A nanobody against dihydrofolate reductase from Chitinophagaceae

Let's begin with the surface our nanobody covers on this Chitinophagaceae dihydrofolate reductase: an N-terminal loop and the helices beside it, where hydrophobic side chains lie among polar and charged ones. Every structure and binding outcome here comes from computational prediction, not measurement.

Here is the target: MNQDAAHLFPFRISAIVAATRGNVIGKDNVMPWHLPADLKYFKQTTWGKPLIMGRKTFESMGGKALPGRPHIVITRQMQWSAPDVEVVHNLSDAFRAAAKYQTSEVFVTGGADIFQQAWAYLQRIYLTRIHADIEGNRYFPHIDPHEWQLIREQYHEADEKNPYAMSFQVWERKR

And here is the starting nanobody: EVQLVESGGGLVQAGGSLRLSCVASGINVSNAVLAWYRQPPGNERDWVATIMDDLTFYADSVKGRFTVSRDNAKNTLYLQMNSLEPEDTATYYCWDFGNKIWGQGTLVTVSS

This is the structural model for those sequences.
Amino acid sequence: MNQDAAHLFPFRISAIVAATRGNVIGKDNVMPWHLPADLKYFKQTTWGKPLIMGRKTFESMGGKALPGRPHIVITRQMQWSAPDVEVVHNLSDAFRAAAKYQTSEVFVTGGADIFQQAWAYLQRIYLTRIHADIEGNRYFPHIDPHEWQLIREQYHEADEKNPYAMSFQVWERKR
Amino acid sequence: EVQLVESGGGLVQAGGSLRLSCVASGINVSNAVLAWYRQPPGNERDWVATIMDDLTFYADSVKGRFTVSRDNAKNTLYLQMNSLEPEDTATYYCWDFGNKIWGQGTLVTVSS
């Protein structure tokens, strides 16, 4: 073991995402499913902790900051703004903005480009695996089992409000 | 080939100051994500500070006393350590995140 360092920041950087069997996270700037159980899990898991996302993801979630957690939105548009949102223009500035909240954990919530940019820094992934094959054109990166270990999994059956079964997984980066 | 070489360690009295250097080769420090770690005697390495895109981050134990910086012309990372305490006694390492390369370390001893 060559003593790889896991920490670069005073907080853990985590991803939180819902993805199909084929790793689809979106189609044409929307999520092509409606899963209230996943939304509830997202809100509970991220409560009180800063969210980092791209502008298109923010708008796809309704264009409004969710109560109870700071929103940091990355955009190249220098004049873009939204109520209750801190706007930054690159990932490193997003991490600096998150540090002011003195949090132990920060969530990257998408989109696909932001997940790819953040990938090397992620220490944990909260993945809702949607047990369905749904068409899309935005994807979550491959979770390599040589690099990541599944540490928790909870199954949720499909029901009247949730048309697909899902598994709430937590992956941690191996040392 | 990436190499990192630390220097500037030594014996200093409590309240004193030291500046550590980490000279890099095989990478460009202006574009690297670089960190300082320290290993107190008999303990594991602890994160101290990070520099990323000219932004800096510090562990709570050193915030306000330590400053990380770099000189791109000399391809060198610095750690300025002020108001040193005996608890700062450790071997200090620089680390390149992108290539997963450690320096050899430089010993800092803070006497009371």
């Amino acid at each position: 073991m060559n003593q790889d360092a896991a920490h670069l920041f005073p907080f853990r950087i985590s991803a939180i995402v819902a993805a199909t069997r084929g790793n689809v996270i979106g189609k044409d700037n929307v999520m092509p499913w409606h899963l209230p159980a996943d939304l509830k899990y997202f809100k509970q898991t991220t409560w009180g902790k800063p969210l980092i996302m791209g502008r298109k993801t923010f708008e796809s979630m309704g264009g409004k900051a969710l109560p109870g957690r700071p929103h940091i939105v990355i955009t190249r548009q220098m004049q873009w703004s939204a109520p209750d949102v801190e706007v930054v223009h690159n990932l490193s500035d997003a991490f600096r903005a998150a540090a002011k909240y003195q949090t132990s954990e920060v969530f990257v919530t998408g989109g696909a480009d932001i997940f790819q940019q953040a990938w090397a820094y992620l220490q944990r992934i909260y993945l809702t695996r949607i047990h369905a094959d749904i068409e899309g054109n935005r994807y979550f990166p491959h979770i390599d089992p040589h690099e990541w270990q599944l540490i928790r999994e909870q199954y949720h059956e499909a029901d009247e409000k949730n048309p697909y079964a899902m598994s709430f997984q937590v992956w941690e980066r191996k040392r | 080939e990436v190499q990192l070489v630390e220097s500037g360690g030594g014996l200093v009295q409590a309240g004193g100051s030291l500046r550590l250097s980490c000279v890099a080769s095989g990478i460009n420090v202006s574009n690297a994500v670089l960190a300082w770690y320290r290993q107190p005697p008999g303990n594991e390495r602890d994160w101290v500070a990070t520099i990323m895109d000219d932004l800096t981050f510090y562990a709570d134990s050193v915030k306000g006393r330590f400053t990380v910086s770099r000189d791109n012309a000399k391809n060198t990372l610095y750690l300025q350590m002020n108001s040193l305490e005996p608890e700062d006694t450790a071997t200090y390492y620089c680390w390149d995140f992108g290539n997963k390369i450690w320096g050899q370390g430089t010993l800092v001893t803070v006497s009371s």

We number each chain sequentially, without an antibody numbering scheme. The nanobody's framework residues Y37, W47 and W102 lie along the target's loop, while CDR2 and CDR3 reach both loop and helices. Each candidate is made from the current lead and compared with it, beginning with this starting design.

Candidate 1. We make two CDR3 mutations, F to W at position 97 and K to N at position 100. F97 rests against target L8, A120 and Y121, while K100 only grazes D4. The pair is expected to reduce affinity sharply. No reliable binding arrangement emerges; tryptophan may be too bulky here, though we cannot separate the two effects.

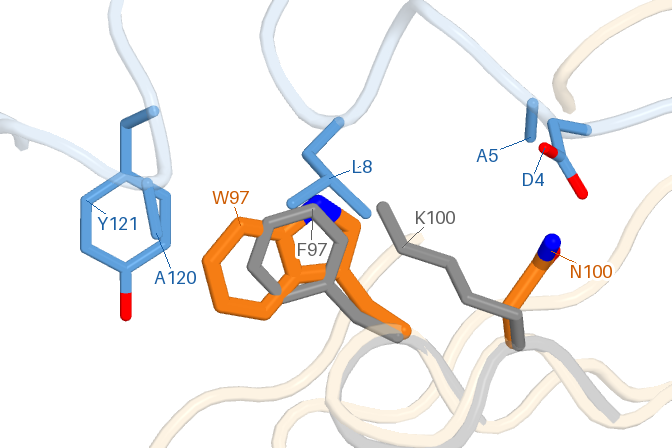
F to W at 97 and K to N at 100, overlaid on the earlier pose, with old side chains gray, new ones orange, and target residues including D4, L8 and Y121 blue. These views use one predicted model apiece and draw its polar contacts as dashes; the discussion ignores those that don't recur across predictions.

Candidate 2. In CDR2, we change L to M at position 55 and F to M at position 57. L55 touches target S92 and R96, and F57 spans F9, P10, F95 and R96. Expected affinity falls steeply. The nanobody cannot be placed with confidence, perhaps because flexible methionines offer a less defined shape than branched or aromatic side chains.

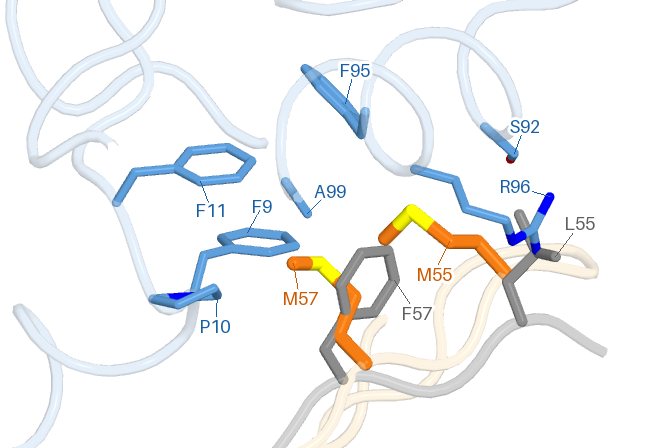
L to M at 55 and F to M at 57, near target F9, P10, S92, F95 and R96.

Candidate 3. Now take F to N at position 57 and F to Y at position 97. The first ring covers target F9, P10, F95 and R96; the second meets L8, A120 and Y121. We expect much lower affinity. There is no dependable complex to inspect, but adding polar groups at two largely hydrophobic contacts could be costly.

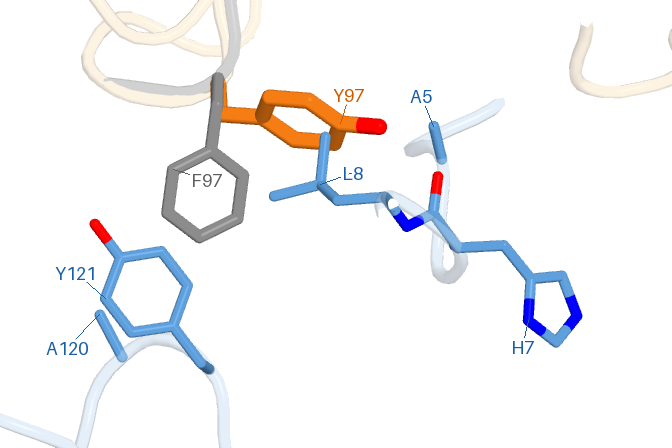
F to Y at 97, overlaid on the earlier pose beside target L8, A120 and Y121.

Candidate 4. Here CDR2 receives T to N at position 50 and L to K at position 55. T50 touches target L8 and hydrogen-bonds to its backbone, while L55 lies against S92 and R96. Together these are expected to reduce affinity greatly, and the binding geometry becomes uncertain. Asparagine may miss the backbone bond, or lysine may be repelled by R96.

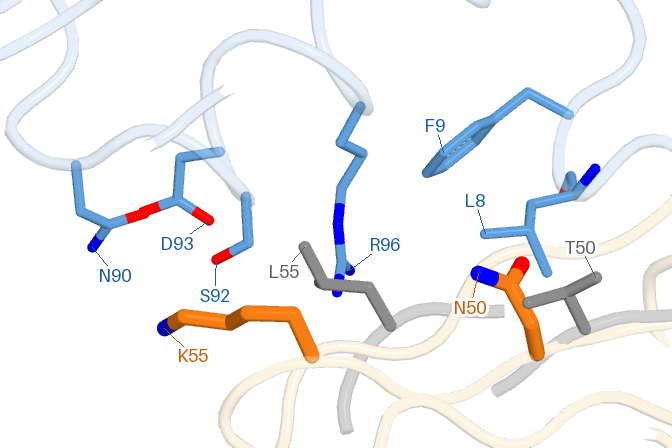
T to N at 50 and L to K at 55, with target L8, S92 and R96.

Candidate 5. We try F to L at position 57, where the ring contacts target F9, P10, F95 and R96, with F to N at position 97, where it contacts L8, A120 and Y121. This is expected to enhance affinity, and it becomes the current lead. L57 keeps just F9 and P10, N97 keeps L8, and binder D54 gains a backbone hydrogen bond to target R96. Smaller side chains may let the nanobody settle more comfortably, but this pair alone cannot tell us which mutation helps.

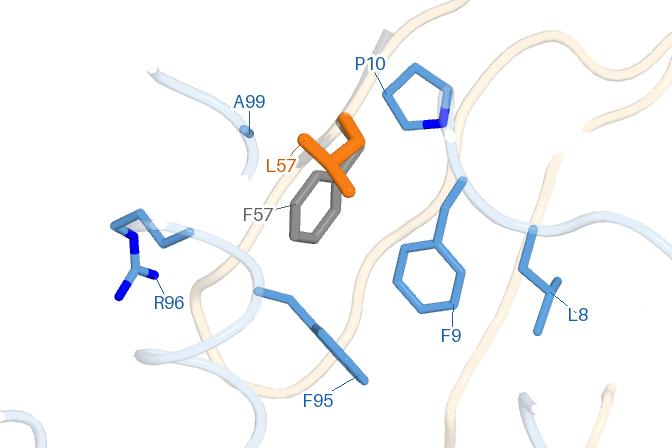
F to L at 57, among target F9, P10, F95 and R96.

Candidate 6. Consider D to N at position 53 and D to F at position 54, both in CDR2. D53 hydrogen-bonds to target S92. D54 has a salt bridge and a backbone bond to R96, though it sits near the negative D93. A large reduction in affinity is expected, with no convincing placement. Removing both negative charges may weaken attraction to the region around R96.

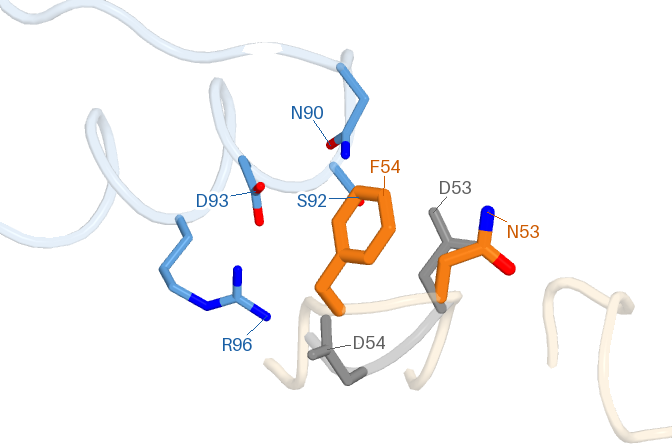
D to N at 53 and D to F at 54, overlaid on the earlier pose near target S92, D93 and R96.

Candidate 7. This is a single CDR3 mutation, N to L at position 97, where asparagine touches target L8. It is expected to reduce affinity, so N97 stays. Notice that leucine retains L8 and adds Y121, so the contacts don't explain the loss. A small polar side chain may simply suit this spot better.

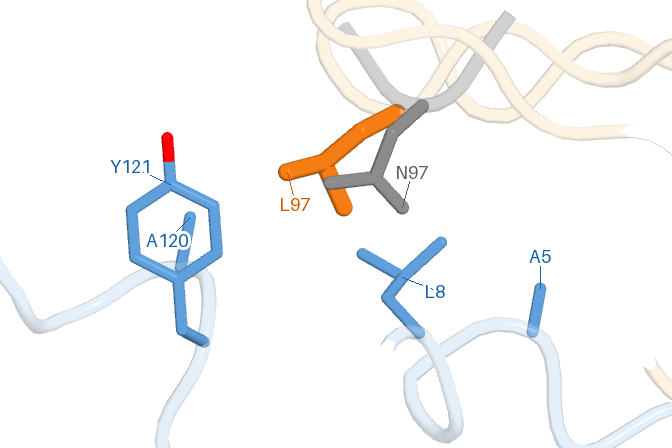
N to L at 97, beside target L8, A120 and Y121.

Candidate 8. Next comes L to P at position 55, whose leucine leans on target R96 in the current lead. Predicted affinity drops a long way, and we get no trustworthy complex. Proline restricts the backbone and removes its amide hydrogen, so it plausibly distorts this CDR2 turn.

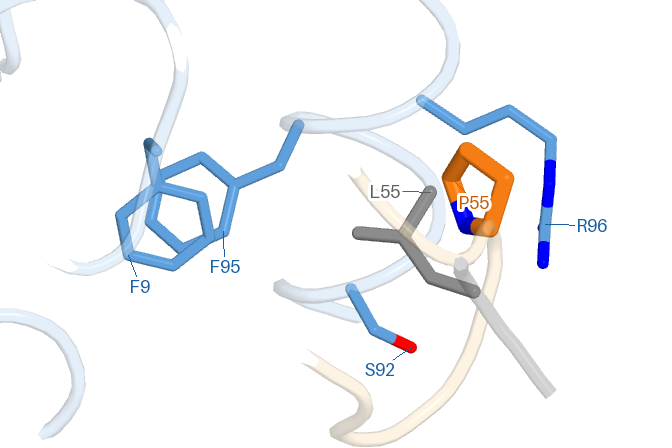
L to P at 55, overlaid on the earlier pose near target S92, F95 and R96.

Candidate 9. What about D to I at position 53? The aspartate sits against target S92 and hydrogen-bonds to it. This mutation alone is expected to reduce affinity severely. The binding mode is left unresolved. Isoleucine's side chain has neither charge nor hydrogen-bonding ability, which suggests that aspartate's polar chemistry matters here.

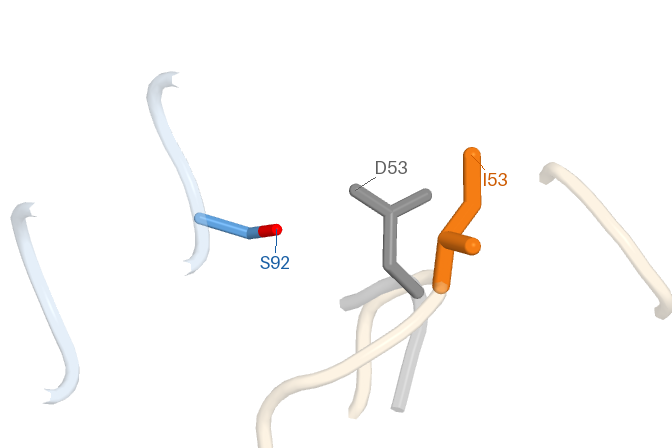
D to I at 53, overlaid on the earlier pose beside target S92.

Candidate 10. We combine L to V at position 55 with G to N at position 98. L55 contacts target R96, while G98, in CDR3, has no lasting contact. We expect enhanced affinity, and both mutations pass into the current lead. V55 touches S92 as well as R96, whereas N98 still has no consistent partner. Compact valine may fit the helix better, or asparagine may steady CDR3; either could be responsible.

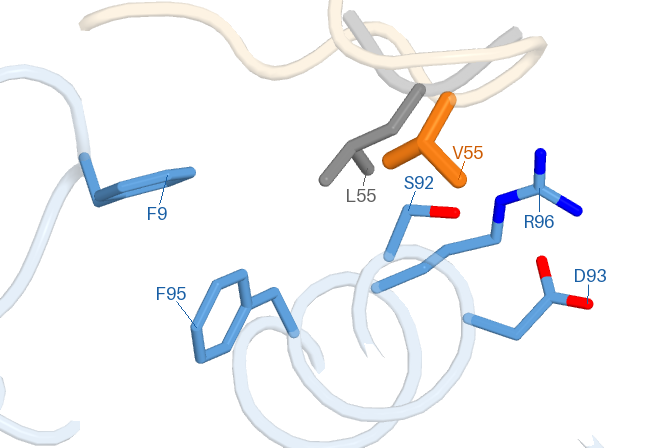
L to V at 55, with target S92, D93, F95 and R96.

Candidate 11. Now we introduce T to P at position 50 and M to L at position 52. T50 bonds to the backbone of target L8, and M52 nestles among F9, L91, S92, F95 and Y121. The expected result is greatly reduced affinity, without a credible arrangement of the two proteins. Proline lacks threonine's hydroxyl and may disturb the strand, while leucine may not match methionine's reach.

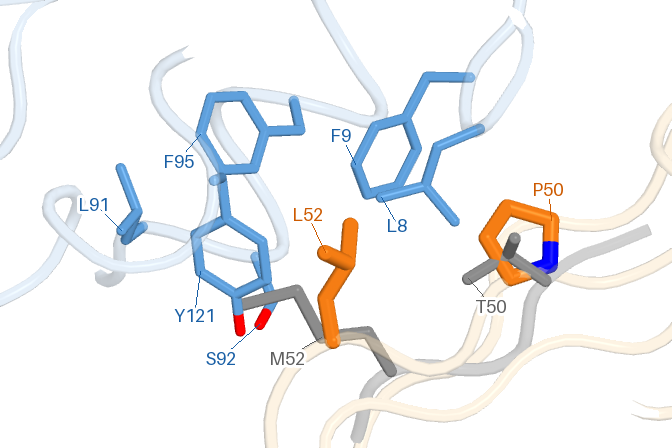
T to P at 50 and M to L at 52, near target L8, F9, F95 and Y121.

Candidate 12. Staying in CDR2, we make M to W at position 52 and L to Y at position 57. M52 occupies that same target cluster, and L57 touches F9 and P10. These mutations are expected to reduce affinity substantially. Both new residues keep the old partners, and Y57 adds a hydrogen bond to the backbone of R96. Elsewhere, however, binder V33 loses target Y121, W47 loses its bond to the L8 backbone, and D54 loses its backbone bond to R96. The added bulk may shift the whole nanobody.

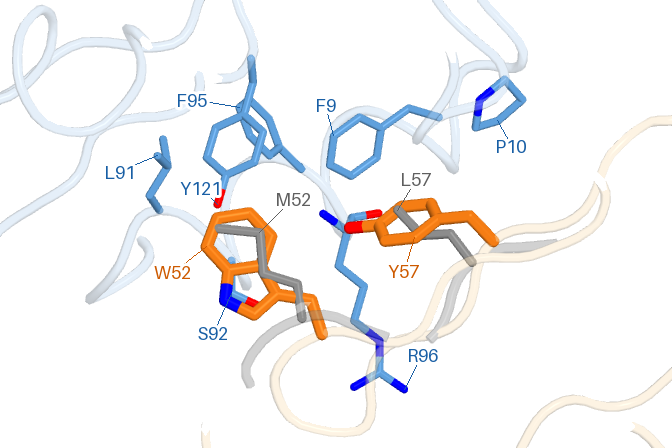
M to W at 52 and L to Y at 57, among target F9, P10, F95, R96 and Y121.

Candidate 13. We pair D to E at position 53 with N to Y at position 97, altering the hydrogen bond to target S92 and the contact with L8. Affinity is expected to be far lower, and the new contacts cannot be assigned reliably. Glutamate keeps the charge but may overshoot the serine, and tyrosine may crowd its site.

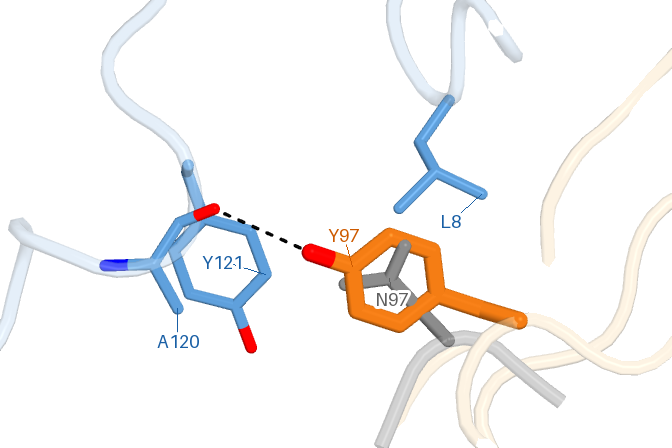
N to Y at 97, beside target L8, A120 and Y121.

Candidate 14. Here we have D to Y at position 53 and W to L at position 95. D53 bonds to target S92, while W95, in CDR3, lies against D4 and A5. The prediction is a steep reduction in affinity, with no well-defined complex. Possibly the nanobody loosens its hold on helix and loop at once.

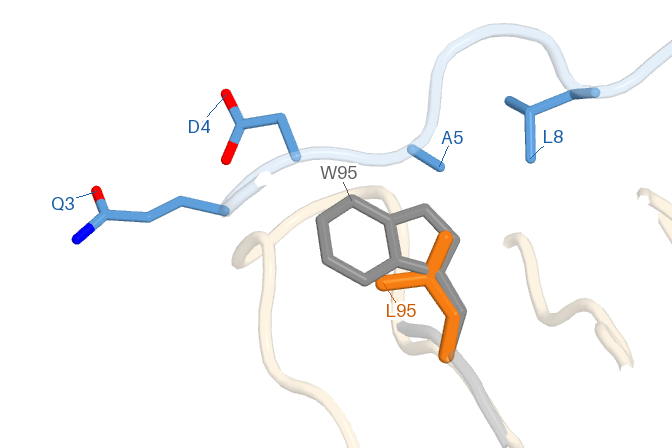
W to L at 95, overlaid on the earlier pose near target D4, A5 and L8.

Candidate 15. Take D to N at position 53, the partner of target S92, with N to R at position 97, next to L8. This combination is expected to reduce affinity markedly, and the nanobody's position is unclear. Asparagine can still hydrogen-bond, so the lost charge may matter, but a long, charged arginine beside L8 could equally be the cause.

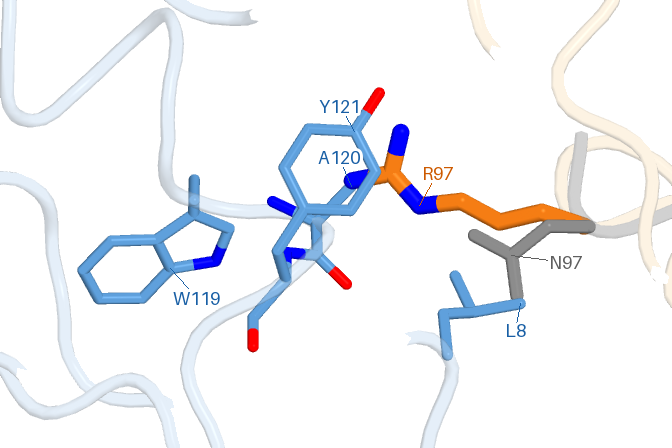
N to R at 97, overlaid on the earlier pose with target L8, A120 and Y121.

Candidate 16. We change D to Q at position 54 and V to N at position 55. D54 makes a backbone bond to target R96, and V55 touches S92 and R96. Reduced affinity is expected. Q54 now hydrogen-bonds to D93, and N55 bonds to S92 and D93 while still touching R96. Target S92 also gains a bond from the binder's M52 backbone but loses the one from D53. The new network may not repay that loss and the cost of stripping water from polar groups.

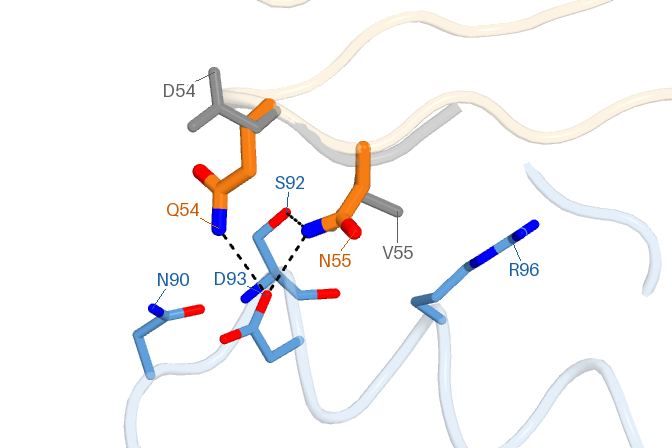
D to Q at 54 and V to N at 55, with target S92, D93 and R96.

Candidate 17. We try D to L at position 53 by itself, replacing the side chain that hydrogen-bonds to target S92. It is expected to reduce affinity drastically, and no reliable interface appears. As with isoleucine, a hydrocarbon side chain seems unable to stand in for this aspartate.

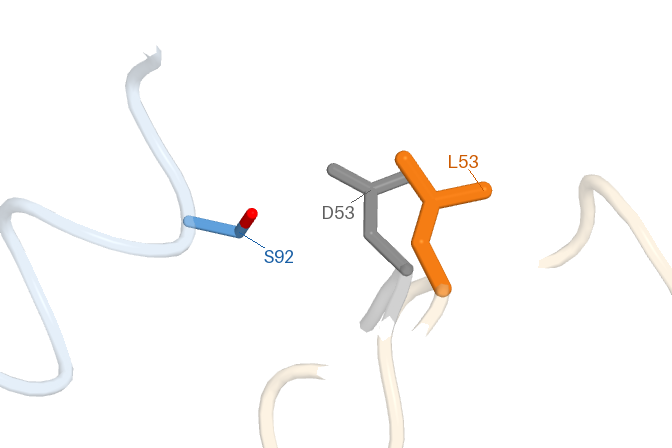
D to L at 53, overlaid on the earlier pose beside target S92.

Candidate 18. Now consider L to F at position 57, where leucine touches target F9 and P10. Restoring the original ring is expected to enhance affinity, and this becomes the current lead. F57 keeps both partners and extends to F95, R96 and A99, although binder D54 gives up its backbone bond to R96. The ring probably helps by bridging loop and helix. That hints that N97 drove the gain in candidate 5, though the surrounding sequence has since changed.

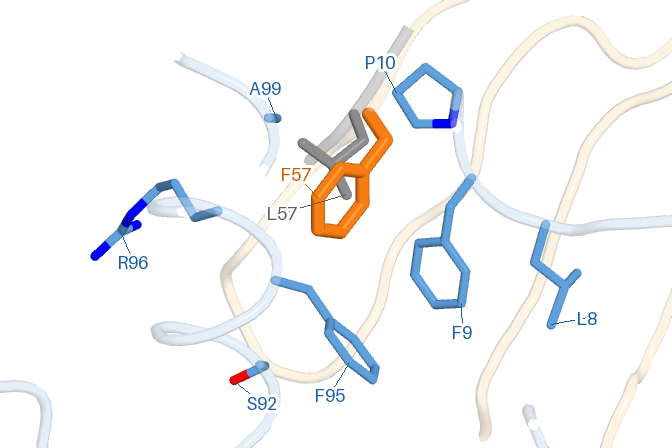
L to F at 57, among target F9, P10, F95, R96 and A99.

Candidate 18 is our best design overall: EVQLVESGGGLVQAGGSLRLSCVASGINVSNAVLAWYRQPPGNERDWVATIMDDVTFYADSVKGRFTVSRDNAKNTLYLQMNSLEPEDTATYYCWDNNNKIWGQGTLVTVSS

It carries L to V at position 55, F to N at position 97 and G to N at position 98. Together, these are expected to enhance affinity greatly over the start, and the interface is predicted with confidence.

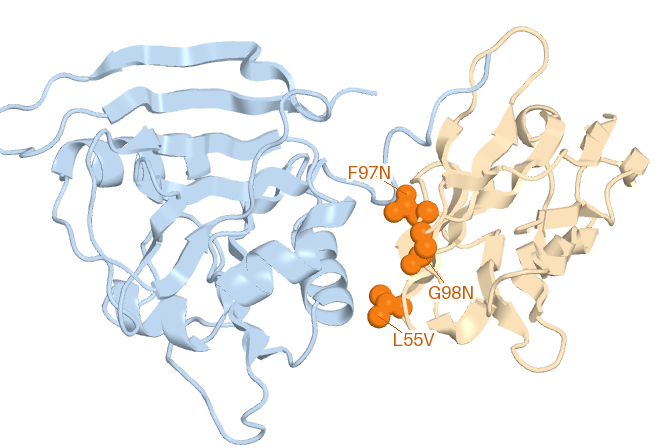
The whole final complex, with the target pale blue, the nanobody pale orange and side chains that differ from the start as orange spheres.

So what does this target want? Along its N-terminal loop, the predictions favor a binder with an aromatic face, Y37, W47, W95 and W102, and hydrogen bonds to the target backbone, including one from T50. That advice rests mainly on modelled contacts, since none of these residues is changed alone. Between loop and helices, they favor hydrophobic bridges: methionine at binder position 52 and phenylalanine at 57. Beside target S92, they favor aspartate at 53 and a compact hydrophobic residue at 55, though valine's benefit cannot be separated from that of N98. At 97, next to target L8, they favor a small, polar asparagine.

The clearest things to avoid are aliphatic replacements for D53, proline at 55 and leucine at 97. Paired mutations also caution against bulky residues at 52 and 97, polar ones at 55, and replacing T50. And in these predictions, extra contacts are no guarantee of improvement, especially when the rest of the interface has to move to make room for them.